The target is a lipoprotein from Chromobacteriaceae, or possibly one domain of it. The site spans strands and loops, mixing hydrophobic and charged side chains.

Target sequence: MKKLAALAVLPLIACSKFHGETWTATKDMPAFEQANDDLRNPVFTIKQGEACTPLDESVQKVYAYTKVRCSNKEGWVVDDAFQK

Starting antibody Fv: VH: QVQLVQSGAEVKKPGASVKVSCKASGYTFNYVAIHWVRQAPGQGLEWMGTILHINGATNYAQKFQGRVSMTRDTSTSTVYMELSSLRYEDTAVYYCAREGLHFDPEGGYLYRLGLAYWGQGTLVTVSS VL: QSVLTQPASVSGSPGQSITISCTGTSSDIGDDNYVSWYQQHPGKAPKLMIYEDSERPSGVSSRFSGSKSGNTASLTISGLQAEDEADYYCFSDADNDPNVFGGGTKLTVL

Predicted starting complex, target first:
Amino acid sequence: MKKLAALAVLPLIACSKFHGETWTATKDMPAFEQANDDLRNPVFTIKQGEACTPLDESVQKVYAYTKVRCSNKEGWVVDDAFQK
Amino acid sequence: QVQLVQSGAEVKKPGASVKVSCKASGYTFNYVAIHWVRQAPGQGLEWMGTILHINGATNYAQKFQGRVSMTRDTSTSTVYMELSSLRYEDTAVYYCAREGLHFDPEGGYLYRLGLAYWGQGTLVTVSS
Amino acid sequence: QSVLTQPASVSGSPGQSITISCTGTSSDIGDDNYVSWYQQHPGKAPKLMIYEDSERPSGVSSRFSGSKSGNTASLTISGLQAEDEADYYCFSDADNDPNVFGGGTKLTVL
Repeated sequence: MKKLAALAVLPLIACSKFHGETWTATKDMPAFEQANDDLRNPVFTIKQGEACTPLDESVQKVYAYTKVRCSNKEGWVVDDAFQK
Repeated sequence: QVQLVQSGAEVKKPGASVKVSCKASGYTFNYVAIHWVRQAPGQGLEWMGTILHINGATNYAQKFQGRVSMTRDTSTSTVYMELSSLRYEDTAVYYCAREGLHFDPEGGYLYRLGLAYWGQGTLVTVSS
Repeated sequence: QSVLTQPASVSGSPGQSITISCTGTSSDIGDDNYVSWYQQHPGKAPKLMIYEDSERPSGVSSRFSGSKSGNTASLTISGLQAEDEADYYCFSDADNDPNVFGGGTKLTVL
């Protein structure tokens, strides 16, 4: 049986790497719906200067993704071109 | 521009280990894996595994599980491949390679350029 | 680790066109992955010739073209020249399989 119940017992702050930071895009970047090494179909473009909040990380076979929220849109990026 | 510069040739005895370095220079995306690929004399290219420079995460070809270790030094933009328990058939040129990415903001499309950047190769000879 | 199937060798005369095939399983070569092609001259590192099945990097001659249909990728070299004599490898990045190279094809220009 997976140990998902153990994660529910952990303090939420101790499991989070991100704490509501604001990052500013330094160039245009594609964002993806899934962190699955499939970069063919971005779901939106983050524009240079756009403010985003990092939410999560996912490491795949080839790419390391960061999940971000930019305004009302969420997506995964591989090109971490942000001023933090 | 982006260059991958590898450490020099090595001669090792069977049973030893070898550690090959690959230093990136120029602009790099640390969020894209460095691949290690080897080529025995007169043979084809053989994929060994990847390391993500930013966090050290690795993915190894099953053939090398237990014998290969990939690490990195974030301060020098250098990755390492160590192969242990060397055998005569491990004699090969070892390459590091990195995927290229190109985003076209007008079209909204990200091109995966395949392994666009290659190191010069490091010959490892295993002999008695 | 699987190996994509390429012919061991092909040959052609200057000015001819030749095609090198690269065949895998549906999990190795299909709609969900990228195929790239590499040229390697003796003693040198491989050079990327084709990416995303059919795209050419900047600086690669338009004599090189790629395609993918079913579980087979193809590299076509038109107007064959002496400097095209080299080894050629396909490479596929499948979602559920390890990255995999083809066995390589030696192109001889006669």

All structures and outcomes here are computed predictions, and none has been measured. Antibody residues carry H: for heavy or L: for light and are numbered sequentially along each chain; target residues have no prefix. The starting antibody, our initial working design, cannot be reliably placed on the target.

Problem: What does phenylalanine in place of H:Ala33, in CDR-H1, do?

Solution: Predicted affinity decreases. Neither version docks convincingly, so contacts cannot say why.

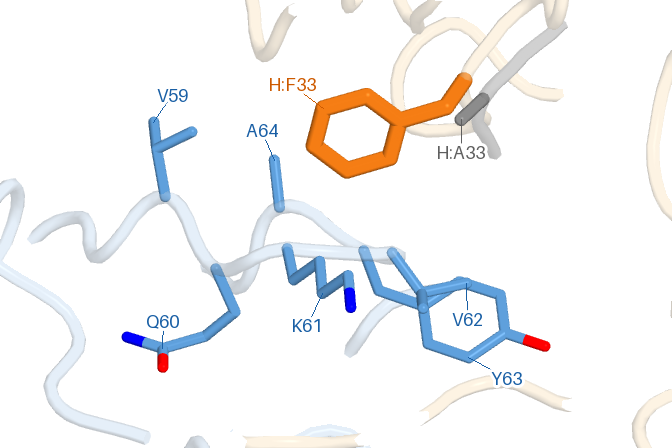
Phenylalanine in place of H:Ala33 near Val62 and Tyr63, with the old side chain gray, the new orange and the target blue. Throughout, dashed lines are the polar contacts of just the one model drawn; the text follows the consensus of the predictions, so the two can differ.

Problem: How about lysine in place of H:Tyr31 in CDR-H1, with phenylalanine, tyrosine and isoleucine in place of H:Leu101, H:Phe103 and H:Gly108 in CDR-H3?

Solution: Predicted binding is essentially unchanged. Placement stays uncertain, and the changes are dropped.

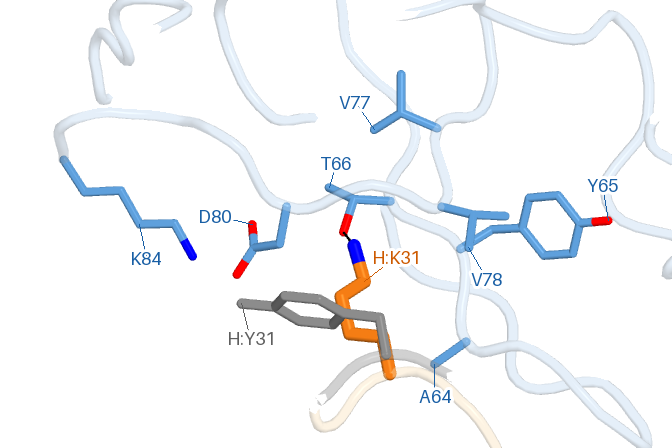
Lysine in place of H:Tyr31, near Ala64 and Asp80.

Problem: What if valine, aspartate and methionine stand in place of H:Tyr31, H:Leu101 and H:Gly108, with glutamate in place of L:Asp97 in CDR-L3?

Solution: This mutant is a poorer predicted binder, with no dependable structure to explain it.

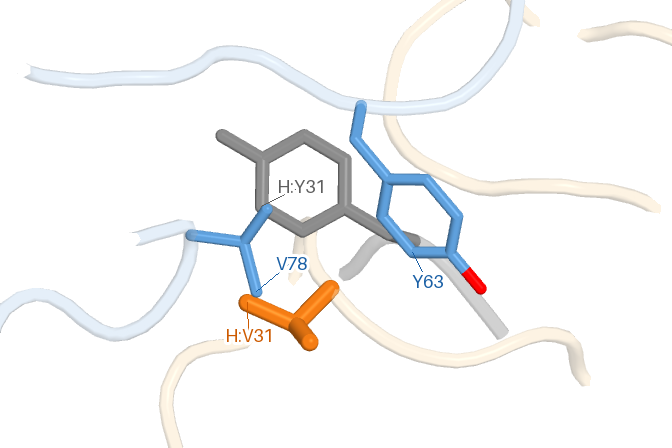
Valine in place of H:Tyr31 near Tyr63 and Val78, with the old binder overlaid on the new pose.

Problem: Does serine in place of H:Phe29, in CDR-H1, matter?

Solution: Predicted affinity stays about level. The serine only grazes Val78 and is not adopted.

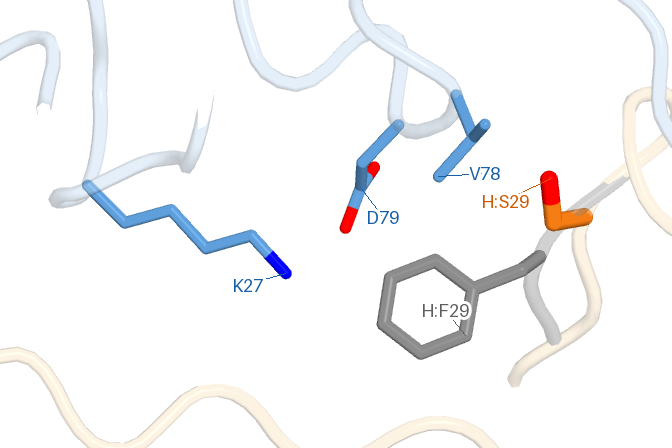
Serine in place of H:Phe29, near Val78 and Asp79.

Problem: What follows from alanine in place of H:Pro105, in CDR-H3?

Solution: Predicted binding is much the same, although the alanine rests against Asp28. The working design stands.

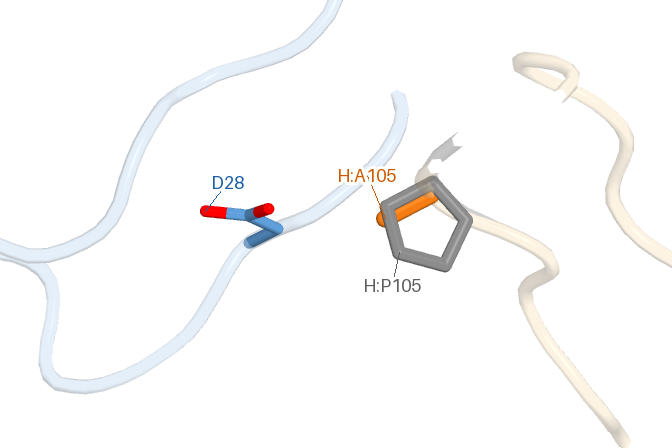
Alanine in place of H:Pro105, beside Asp28.

Problem: What if that alanine comes with tyrosine in place of H:Phe103 and, in CDR-L1, aspartate in place of L:Asn33?

Solution: The modelled interface improves, and all three changes are kept. In a now credible pose, H:Tyr103 lies against Asp28 and Pro30, L:Asp33 brushes Arg40, and H:Ala105 makes no lasting contact. Both heavy-chain changes appeared earlier without benefit, so credit goes to the combination.

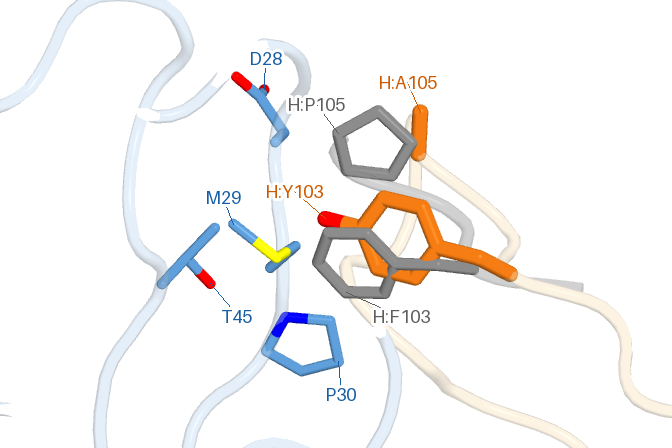
Tyrosine and alanine in place of H:Phe103 and H:Pro105, near Asp28 and Pro30.

Problem: How does leucine in place of H:Val32, in CDR-H1, fare?

Solution: Predicted affinity decreases sharply. The valine sits against Tyr63, whereas the mutant has no reliable placement, perhaps because the longer side chain crowds that ring.

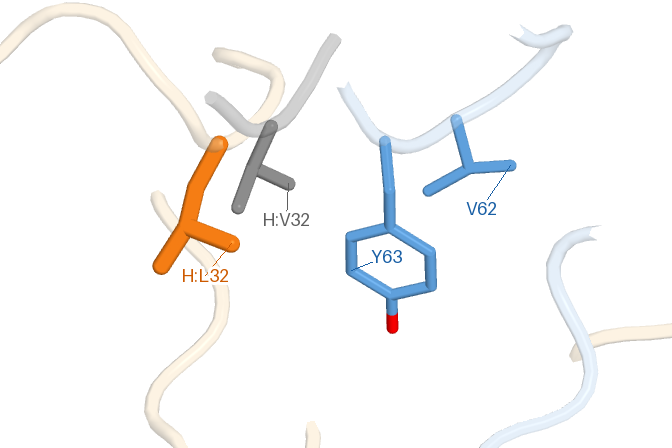
Leucine in place of H:Val32, near Val62 and Tyr63.

Problem: What about aspartate in place of both H:Asn55 (CDR-H2) and L:Pro98 (CDR-L3), with tyrosine in place of H:Leu110 (CDR-H3)?

Solution: The modelled interface deteriorates badly, and the pose becomes uncertain. In the working design, H:Asn55 meets Val59, L:Pro98 skims Lys61, and H:Leu110 nestles among Pro30, Phe32 and Leu39. Charge or a bulky phenol may suit those hydrophobic patches poorly, but no change is isolated.

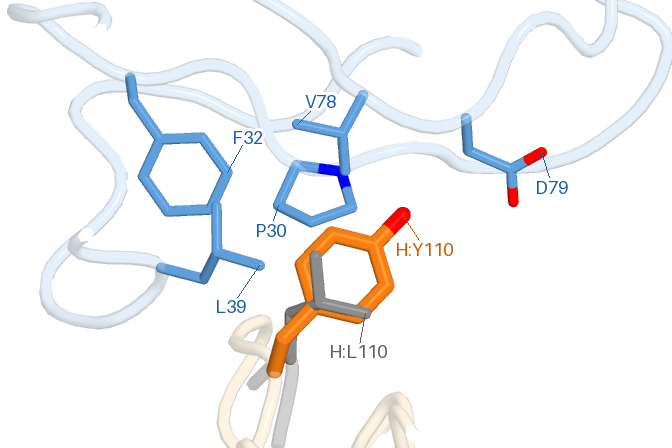
Tyrosine in place of H:Leu110, near Pro30, Phe32 and Leu39.

Problem: What happens with phenylalanine in place of H:Leu52, in CDR-H2?

Solution: Predicted binding is greatly reduced. Leucine fits against Val59, Val62 and Tyr63, while the mutant docks unconvincingly. The rigid ring may be hard to accommodate in this working design.

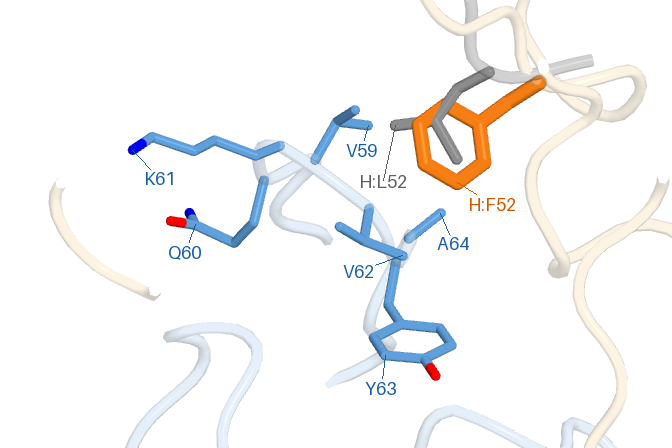
Phenylalanine in place of H:Leu52, near Val59, Val62 and Tyr63.

Problem: Within CDR-H3, what does phenylalanine in place of both H:Leu101 and H:Leu110 do, alongside valine in place of H:Tyr109?

Solution: Predicted affinity is far lower, and no clear pose remains. Beforehand, H:Leu101 touches Tyr63, H:Leu110 covers its hydrophobic patch, and H:Tyr109 just reaches Arg40. The new rings may be too bulky, though losing the tyrosine could also matter.

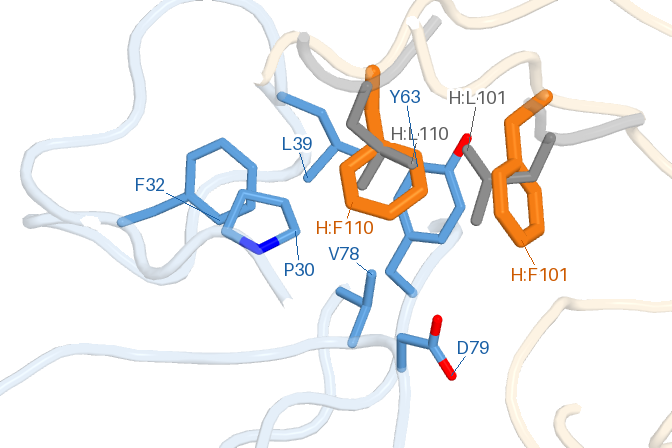
Phenylalanine in place of H:Leu101 and H:Leu110, near Pro30, Leu39 and Tyr63.

Problem: How about serine in place of H:Gly108, in CDR-H3?

Solution: Predicted affinity increases, and the serine is carried forward. Glycine only skims Pro30 and Pro42, whereas serine settles against Thr45. H:Tyr103 trades Asp28 for Lys27 and gains a hydrogen bond to Asp79, and the L:Asp33 backbone bonds to Arg40. These gains seem to outweigh the packing lost between H:Phe29 and Val78 and between H:Leu110 and Phe32.

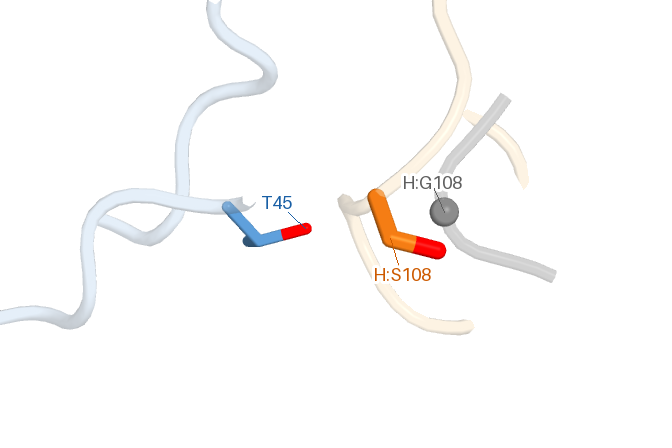
Serine in place of H:Gly108, beside Thr45.

Problem: What does arginine in place of H:Glu99, in CDR-H3, bring?

Solution: The mutant is a much poorer predicted binder. Glutamate contacts Val62 and accepts a hydrogen bond from Tyr63. Arginine is longer, positive and a donor, which may explain why the pose becomes doubtful.

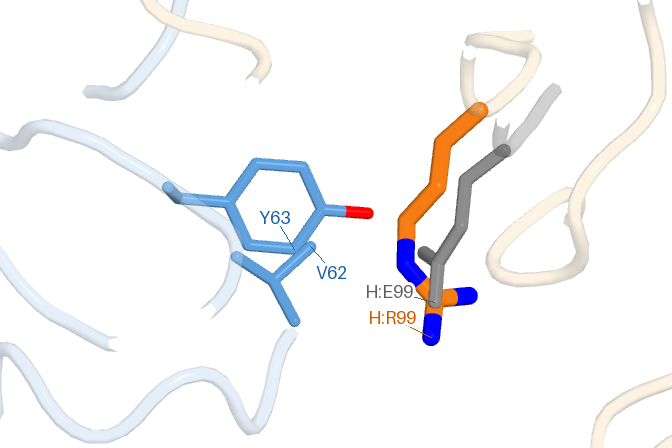
Arginine in place of H:Glu99, near Val62 and Tyr63.

Problem: Across the heavy-chain loops, what comes of threonine in place of H:Asn30, phenylalanine in place of H:Tyr103, and alanine in place of both H:Gly56 and H:Gly107?

Solution: The modelled interface deteriorates severely. Lacking the hydroxyl, H:Phe103 loses the Asp79 bond and lies against Asp28, Met29, Pro30 and Thr45. H:Ala107 gives up glycine's faint contacts, while H:30 and H:56 remain unengaged. Arg40 also switches its bond from the L:Asp33 backbone to L:Tyr34. The missing hydroxyl is a plausible but unproven cause.

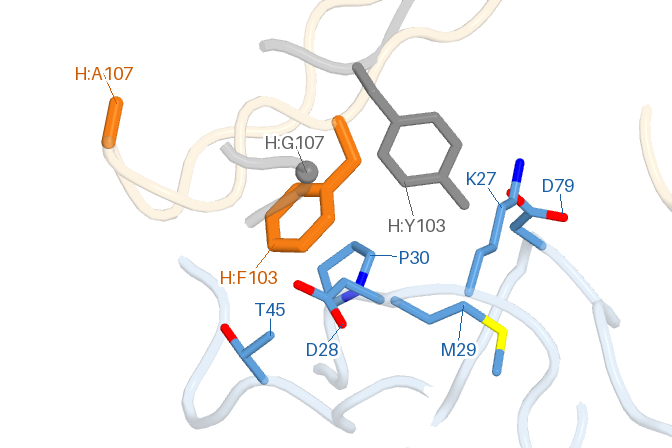
Phenylalanine and alanine in place of H:Tyr103 and H:Gly107, near Pro30, Thr45 and Asp79.

Problem: What about glutamate in place of H:Tyr103, with serine, phenylalanine and glycine in place of L:Asp33, L:Tyr34 and L:Asp97?

Solution: Predicted affinity is much lower, with no trustworthy pose. All four original residues make hydrogen bonds: H:Tyr103 to Asp79, L:Tyr34 to the backbone of Leu39 and Arg40, and the L:Asp33 and L:Asp97 backbones to Arg40 and Lys61, respectively. Disturbing any of these could contribute.

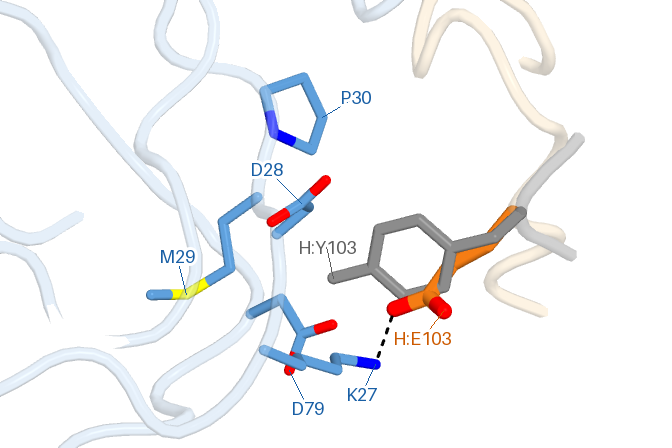
Glutamate in place of H:Tyr103, near Lys27, Pro30 and Asp79.

Problem: How do serine, phenylalanine, leucine and alanine fare in place of H:Phe29, H:Leu52, H:Asn55 and H:Gly56?

Solution: Predicted binding is improved, making this the working design. H:Phe52 keeps leucine's contacts and adds Lys61, and H:Leu55 grazes Glu57 as well as Val59. H:Ser29 drops a faint Asp79 contact, and H:Ala56 has no steady partner. Elsewhere, H:Arg112 exchanges Leu39 for Val62, H:Asn59 leaves Lys61, and H:Glu99 loses its Tyr63 bond. Since H:Phe52 alone was strongly unfavorable, it apparently depends on its companions or on H:Ser108.

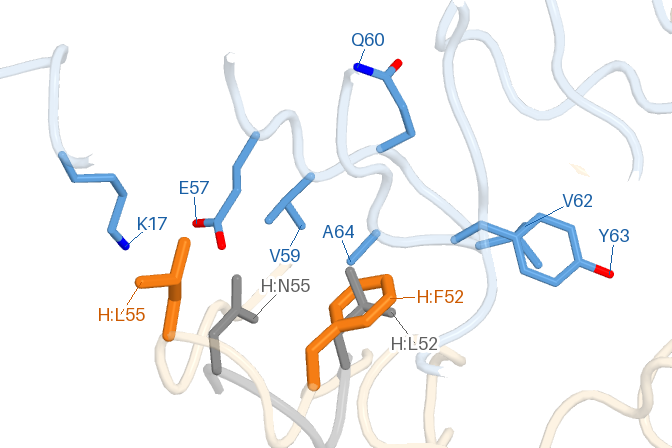
Phenylalanine and leucine in place of H:Leu52 and H:Asn55, near Glu57, Val59 and Tyr63.

Problem: Does isoleucine in place of H:Leu115, in CDR-H3, make a difference?

Solution: Predicted affinity is higher, and the change stays. Neither residue steadily touches the target, but H:Tyr109 gains a hydrogen bond to the Arg40 backbone, L:Tyr34 gains one to Asp38, and H:Arg112 returns to Leu39. The effect is probably indirect, through the loop's shape.

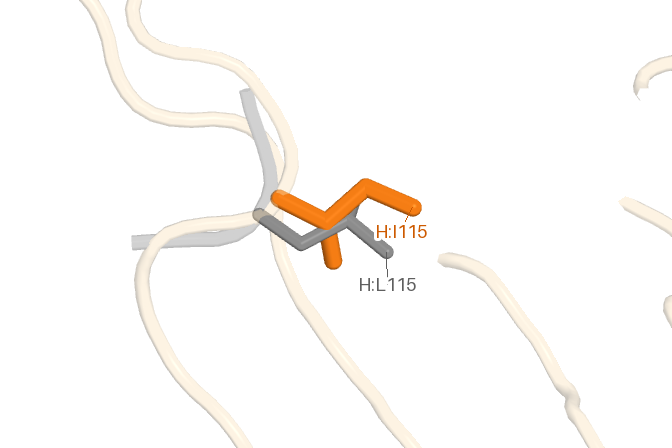
Isoleucine in place of H:Leu115, with no target residue close enough to draw.

This last mutant is the best overall, a far better predicted binder than the start, though its modelled interface is only moderately certain. It carries H:Ser29, H:Phe52, H:Leu55, H:Ala56, H:Tyr103, H:Ala105, H:Ser108, H:Ile115 and L:Asp33.

Final design: VH: QVQLVQSGAEVKKPGASVKVSCKASGYTSNYVAIHWVRQAPGQGLEWMGTIFHILAATNYAQKFQGRVSMTRDTSTSTVYMELSSLRYEDTAVYYCAREGLHYDAEGSYLYRLGIAYWGQGTLVTVSS VL: QSVLTQPASVSGSPGQSITISCTGTSSDIGDDDYVSWYQQHPGKAPKLMIYEDSERPSGVSSRFSGSKSGNTASLTISGLQAEDEADYYCFSDADNDPNVFGGGTKLTVL

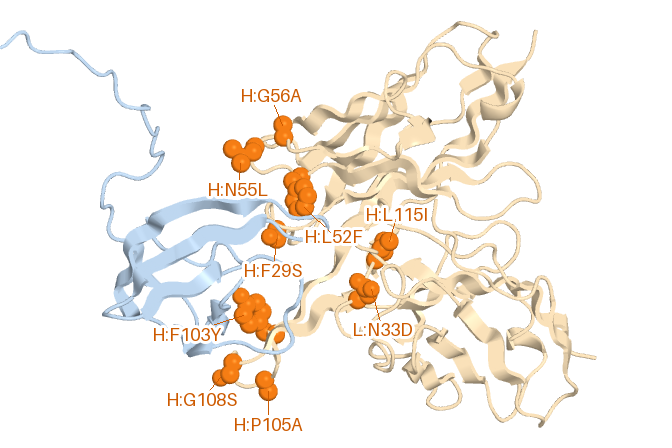
The final complex, with the target pale blue, the binder pale orange and side chains that differ from the start as orange spheres.

The predictions favor close hydrophobic packing around Val59, Val62 and Tyr63: valine at H:32, alanine at H:33, leucine at H:101, and leucine or, in suitable company, phenylalanine at H:52. Backbone hydrogen bonds secure this stretch, from H:Tyr31 to Ala64, H:Ala33 to Val62, and CDR-L3 to Lys61. Nearby, they favor leucine at H:110 against Pro30 and Leu39, serine at H:108, a supporting isoleucine at H:115, and tyrosines at H:103, H:109 and L:34 that both pack and hydrogen-bond.

They disfavor extra bulk at H:32 or H:33 and arginine in place of H:Glu99. With less certainty, because those changes came in groups, they also argue against aromatic rings at H:110 and against removing the hydroxyls of H:Tyr103 and L:Tyr34.